Researcher: The target is a tetratricopeptide repeat protein from Cyanophyceae: MHCLAIIYANQGDVEKAIAFYQQSLELKEKIGDVQGKTATFAMLGQLLAAQGDFDQALNYLQQSLKILQHLRSPDAEIVKEIIAEVEQMDGDRKFARGI

The starting nanobody, numbered sequentially, is: QVQLQESGGGLVQAGGSLRLSCAASGNSFRANVVGWYRQAPGKERELVASIYPLGSTNYADSVKGRFTISRDNAKNTVYLQMNSLKPEDTAVYYCAAGFAYRDSGGLLLSGDFAYWGQGTQVTVSS

Predicted starting complex, target first:
Amino acid sequence: MHCLAIIYANQGDVEKAIAFYQQSLELKEKIGDVQGKTATFAMLGQLLAAQGDFDQALNYLQQSLKILQHLRSPDAEIVKEIIAEVEQMDGDRKFARGI
Amino acid sequence: QVQLQESGGGLVQAGGSLRLSCAASGNSFRANVVGWYRQAPGKERELVASIYPLGSTNYADSVKGRFTISRDNAKNTVYLQMNSLKPEDTAVYYCAAGFAYRDSGGLLLSGDFAYWGQGTQVTVSS
């Protein structure tokens, strides 16, 4: 599921990629693959942010961050940086609209 | 915010190896997707390899098993190890970093957040 989602994202079929990431997330939840969930959340967040869906992107990234913090993973700091970048993109977009 | 400099290109015989480096200055790019692209004379630029912030990688079919992309966040650098080089690998190689988004060609970097190096020449002689 995760590998197929990466393939579809690289082929530009974002809707299929999102669907496969969401299916992968459901499976990883059922089998207790906590580390796999963090990667899936982060990939979904990045893909949605790239499409301009900053609200959903931040929701997924925060879920990734929460898990990584519980695991005491150094990847938490990288996800915080991704979140900050998405927040800046969201702020820039809202400012441009207000003009 | 991120300035990219490629290095490590040169002339090598077929079957040989090279390691390209893409060093970033200014801000860290550990939160960016980094890709290596190449362009041979008279050909379109193509994605060769990419690496995501949490370590996922992707490769063009033409280089799978021969090229390896990696990153060293402490050095703010991404590498492309190129083994078993062929004359058809001859091209200018470009490093790019940014926030991933899609197009019809696969991995894309956001136009507003994409940063490109000036390129490094790789020439593989037979």

Modeller: All structures and binding effects here are computed from modelled interfaces, not measured.

Researcher: The binder's Pro53, in CDR2, rests against target Gln46 and Ile82. What does Pro53Phe do?

Modeller: It is predicted to weaken binding, and no reliable pose emerges. The aromatic ring may be too bulky here.

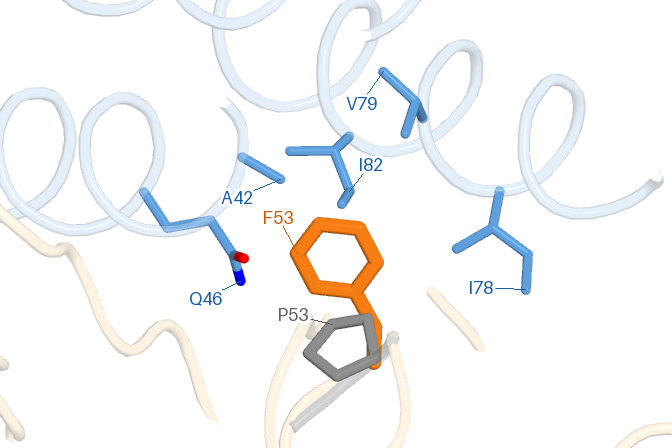
Pro53Phe overlaid on the earlier pose near target Gln46 and Ile82, with the old side chain gray, the new one orange and target residues blue. Each close-up shows one of several predicted models, with close polar atoms joined by dashes; the discussion ignores those that don't recur across predictions.

Researcher: And Pro53Glu, at the same spot?

Modeller: That is predicted to be very damaging, with the pose again uncertain. A charge probably suits Ile82 poorly, and both replacements give up proline's backbone constraint.

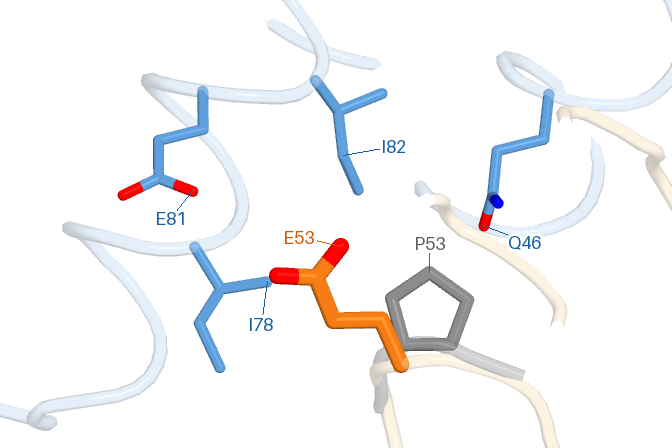
Pro53Glu on the earlier pose, with target Gln46, Glu81 and Ile82.

Researcher: Next come Asn32Asp and Phe99Tyr together. Asn32 in CDR1 grazes target Glu85, while Phe99 in CDR3 lies against Gln46, Ala49, Ile82, Glu85, Val86 and Met89.

Modeller: The pair is predicted to weaken binding greatly and cannot be placed with confidence. Aspartate might repel Glu85, or the tyrosine hydroxyl might disturb a largely nonpolar patch; this trial cannot separate them.

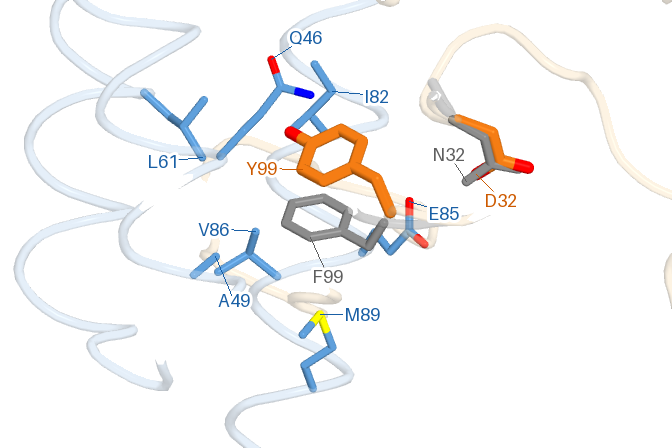
Phe99Tyr and Asn32Asp on the earlier pose, with target Ile82, Glu85 and Val86.

Researcher: What about Tyr52Asp with Arg102Lys? Tyr52 in CDR2 touches target Met43, and Arg102 in CDR3 has no steady partner.

Modeller: Together they are predicted to be damaging, leaving no dependable pose. Aspartate seems a poor neighbour for methionine, though the lysine could contribute.

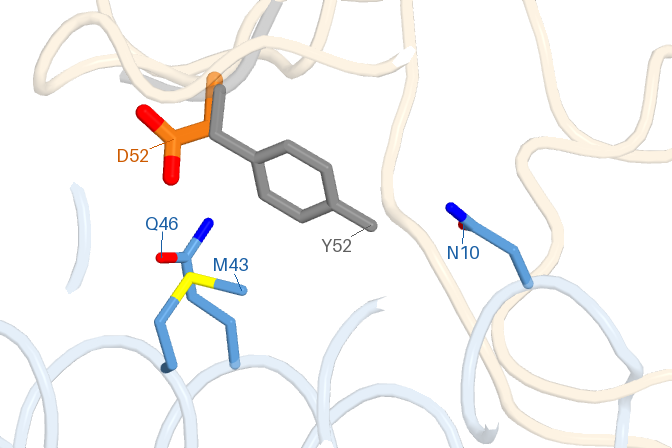
Tyr52Asp on the earlier pose, with target Asn10, Met43 and Gln46.

Researcher: Suppose Tyr52Asn alone replaces that ring beside Met43.

Modeller: It is predicted to weaken binding sharply, and the placement is unresolved. A small polar amide likely cannot supply the nonpolar contact Met43 needs.

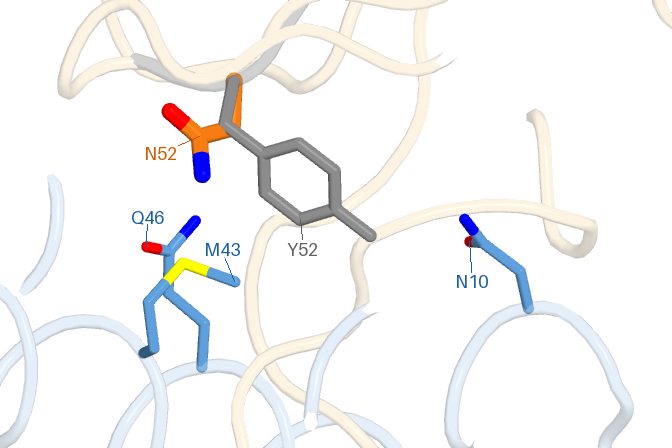
Tyr52Asn on the earlier pose, with target Asn10, Met43 and Gln46.

Researcher: Ala31 in CDR1 sits against target Glu81. How does Ala31Val fare?

Modeller: Valine is predicted to be damaging. There is no trustworthy pose to inspect, but its branched side chain may crowd the target helix.

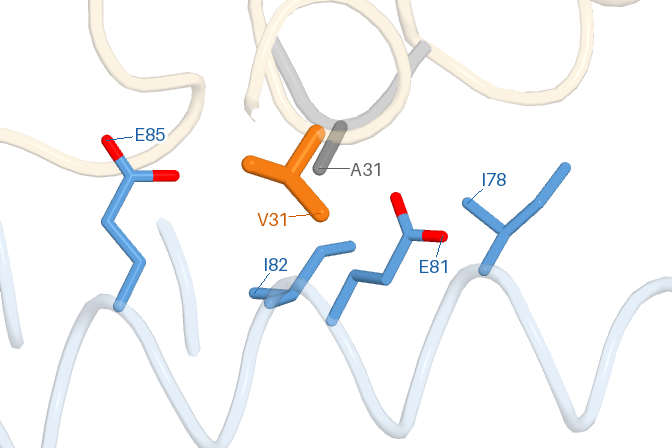
Ala31Val on the earlier pose, with target Ile78, Glu81 and Ile82.

Researcher: Its neighbour Arg30 contacts target Ile78 and Glu81, forming a salt bridge with the latter. What happens with Arg30Tyr?

Modeller: This mutation is predicted to weaken binding severely, and no convincing arrangement appears. Tyrosine has no positive charge to pair with Glu81, which is the likely cost.

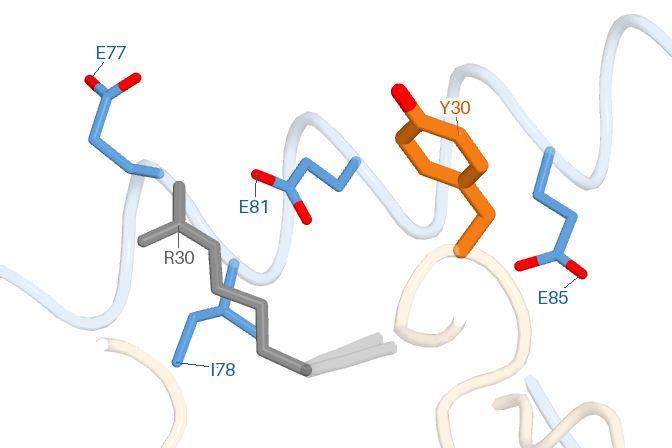
Arg30Tyr on the earlier pose, with target Glu77, Ile78 and Glu81.

Researcher: Now take Leu54Ile with Tyr101Leu. Leu54 in CDR2 meets target Ala42, Asp75 and Ile78, and Tyr101 in CDR3 meets Ala50.

Modeller: The combination is predicted to be damaging, and its pose is uncertain. Both new residues are hydrophobic, so shape may be the problem, at either position.

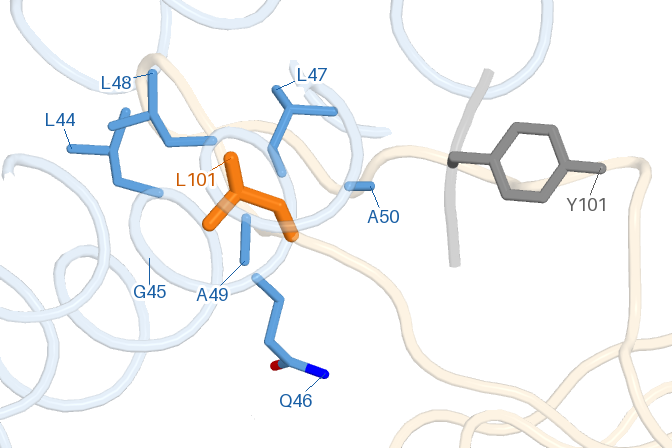
Tyr101Leu on the earlier pose, with target Gln46, Leu47 and Ala50.

Researcher: And Leu54Asn by itself, facing those same partners of Leu54?

Modeller: It is predicted to weaken binding, without a reliable pose. Asparagine is close to leucine in size, but its polarity probably suits Ala42 and Ile78 less well.

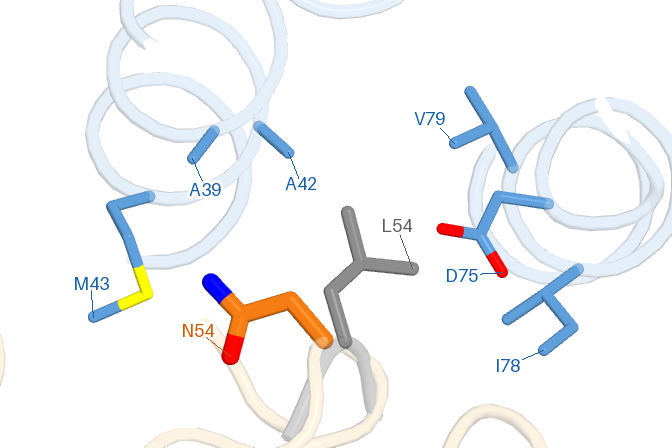
Leu54Asn on the earlier pose, with target Ala42, Asp75 and Ile78.

Researcher: Back at the binder's contact with Met43, what does Tyr52Val do?

Modeller: It is predicted to be tolerated, about level with the starting design, which remains the best design so far. Valine still touches Met43, although the pose shifts and binder Tyr101 leaves Ala50. Nonpolar surface seems to matter more here than an aromatic ring.

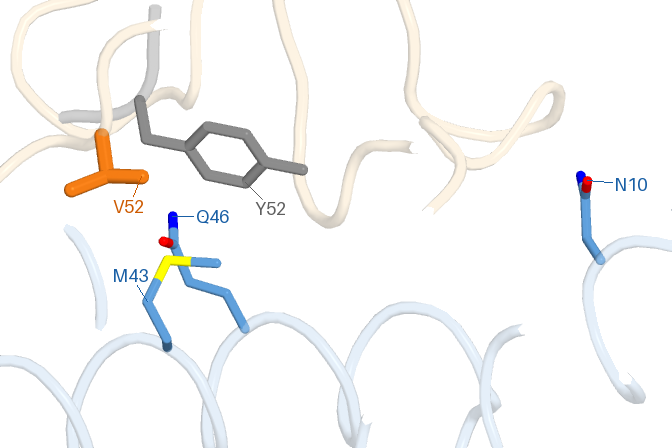
Tyr52Val with target Asn10, Met43 and Gln46.

Researcher: Consider Gly98Ala with Tyr101Phe, both in CDR3. Gly98 has no regular target contact, and Tyr101 leans on target Ala50.

Modeller: The pair is predicted to strengthen binding, and both mutations carry forward into the best design so far. Ala98 still has no steady partner and Phe101 only brushes Ala50, so the contacts don't explain the gain. Alanine might stiffen the loop, or losing the hydroxyl might ease burial, but neither mutation is isolated.

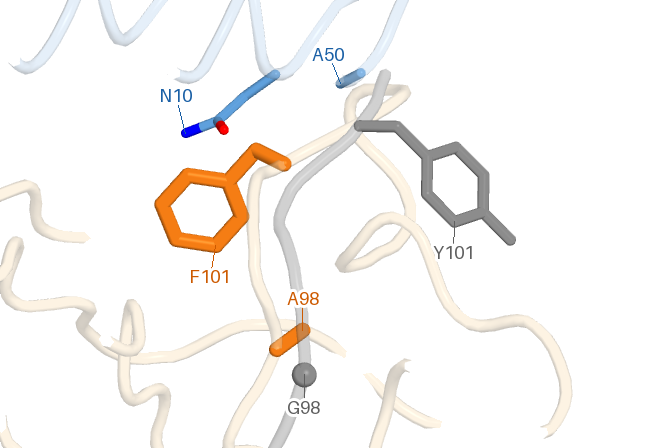
Tyr101Phe and Gly98Ala with target Asn10 and Ala50.

Researcher: On that background, what about Ala100Leu? This CDR3 alanine touches target Gln46.

Modeller: It is predicted to leave binding essentially unchanged, so alanine stays. Leucine also touches Gln46, and its extra bulk apparently finds nothing more to grip.

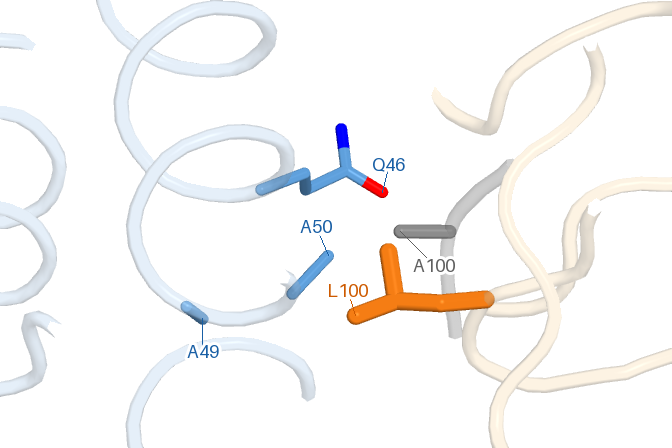
Ala100Leu with target Gln46, Ala49 and Ala50.

Researcher: Ser56 in CDR2 lies against target Met43. How does Ser56Glu compare?

Modeller: It is predicted to be highly advantageous and joins the best design so far. Glu56 keeps the Met43 contact, while binder Phe101 now settles against target Ala9, Met43 and Leu47. No salt bridge appears for the glutamate, so the benefit may be indirect, through better seating of CDR3.

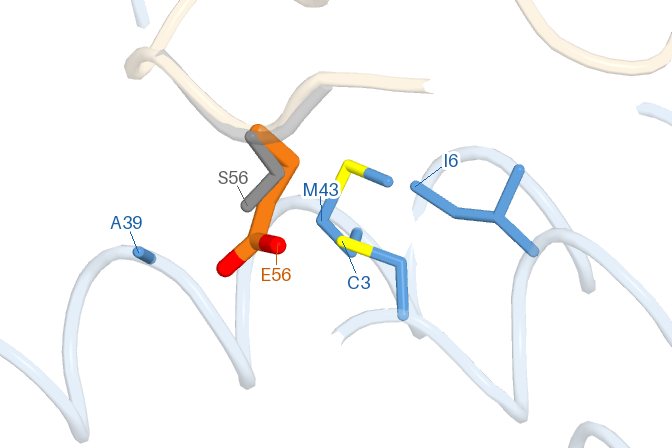
Ser56Glu with target Ile6, Ala39 and Met43.

Researcher: What if Ala100Leu is combined with Gly105Leu? Ala100 touches Gln46, and Gly105 in CDR3 makes a backbone-to-backbone hydrogen bond with target Asn10.

Modeller: These are predicted to weaken binding greatly and are not kept. Leu100 still meets Gln46, but Leu105 trades the hydrogen bond for contact with target Gly12 and Val14. The binder shifts: Asn58 reaches Asn10 and Phe101 reaches Ala49 and Met89, while Pro53 loses Gln46 and Phe99 loses Gln46 and Ala49. Since Ala100Leu was tolerated on the previous background, Gly105Leu is the likelier cause, perhaps because the loop needs glycine's flexibility to reach Asn10.

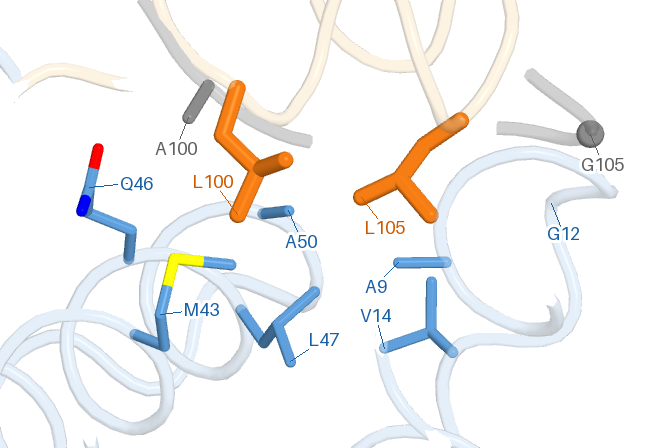
Gly105Leu and Ala100Leu, with the old binder laid onto the new pose, near target Gly12, Val14 and Gln46.

Researcher: How about Arg30Pro with Tyr52His? Arg30 has its Ile78 contact and Glu81 salt bridge, and Tyr52 now touches target Ile6 as well as Met43.

Modeller: That pairing is predicted to be severely damaging. Pro30 touches only Glu81, without the salt bridge. His52 keeps Met43 and hydrogen-bonds to Gln46, but gives up Ile6. In the shifted pose, the backbones of binder Ala31 and Phe99 also bond to Gln46, while Pro53 loses Gln46 and Ile82, and Leu54 loses Ala42. The new hydrogen bonds apparently cannot repay the lost packing and charge pairing, and either mutation could be responsible.

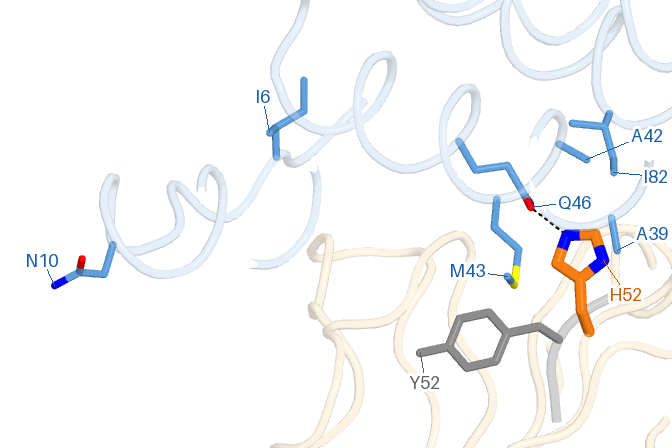
Tyr52His with target Ile6, Met43 and Gln46.

Researcher: And Glu56Met, where the binder's glutamate rests on target Met43?

Modeller: Methionine is predicted to weaken binding drastically. It touches target Ala39 and Met43, and binder Leu109 reaches Asn10, but the pose moves, parting Tyr52 from Ile6 and Phe101 from Ala9 and Met43. Glutamate outdoes both serine and methionine, so its charge combined with its length may help hold the arrangement, though the contacts don't show how.

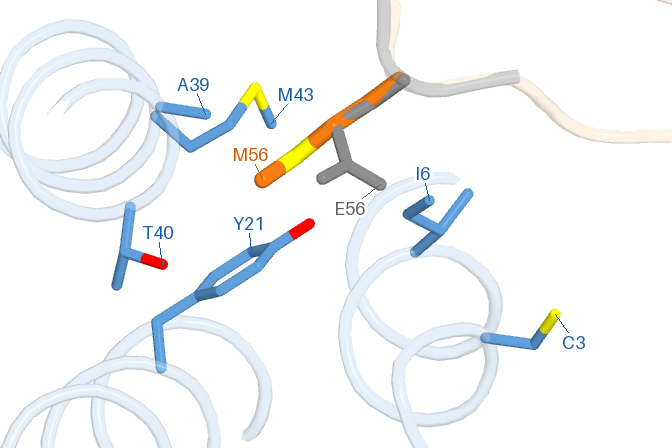
Glu56Met with target Ile6, Ala39 and Met43.

Researcher: Which design is best overall?

Modeller: The one carrying Ser56Glu, Gly98Ala and Tyr101Phe. It has a confidently modelled interface and is predicted to bind far more strongly than the start: QVQLQESGGGLVQAGGSLRLSCAASGNSFRANVVGWYRQAPGKERELVASIYPLGETNYADSVKGRFTISRDNAKNTVYLQMNSLKPEDTAVYYCAAAFAFRDSGGLLLSGDFAYWGQGTQVTVSS

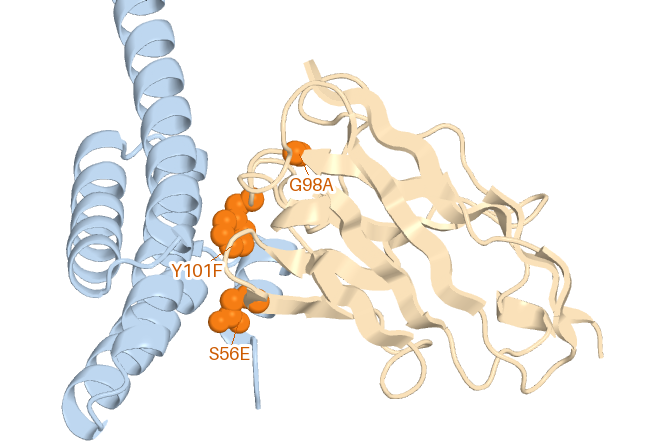
The final complex, target pale blue and binder pale orange, with side chains that differ from the start as orange spheres.

Researcher: What does this target want from a binder?

Modeller: The predictions favor well-fitted nonpolar side chains across its helices. In CDR3, Phe99 covers the patch around target Ile82, Val86 and Met89, and Phe101 covers Ala9, Met43, Gln46 and Leu47, though the evidence at both positions comes from paired mutations. In CDR2, they favor proline at 53 against Gln46 and Ile82, leucine at 54 against Ala42, Ile78 and Val79, and nonpolar surface at 52 against Met43, where tyrosine or valine serves.

Around that packing, they favor binder Arg30 paired with target Glu81, a small residue at 31, glutamate at 56, and glycine at 105 for the backbone bond to Asn10. Position 100 can take alanine or leucine. They disfavor small polar replacements at 52 and 54, bulk or charge at 53, and added hydrophobic contacts that pull the binder away from its existing packing.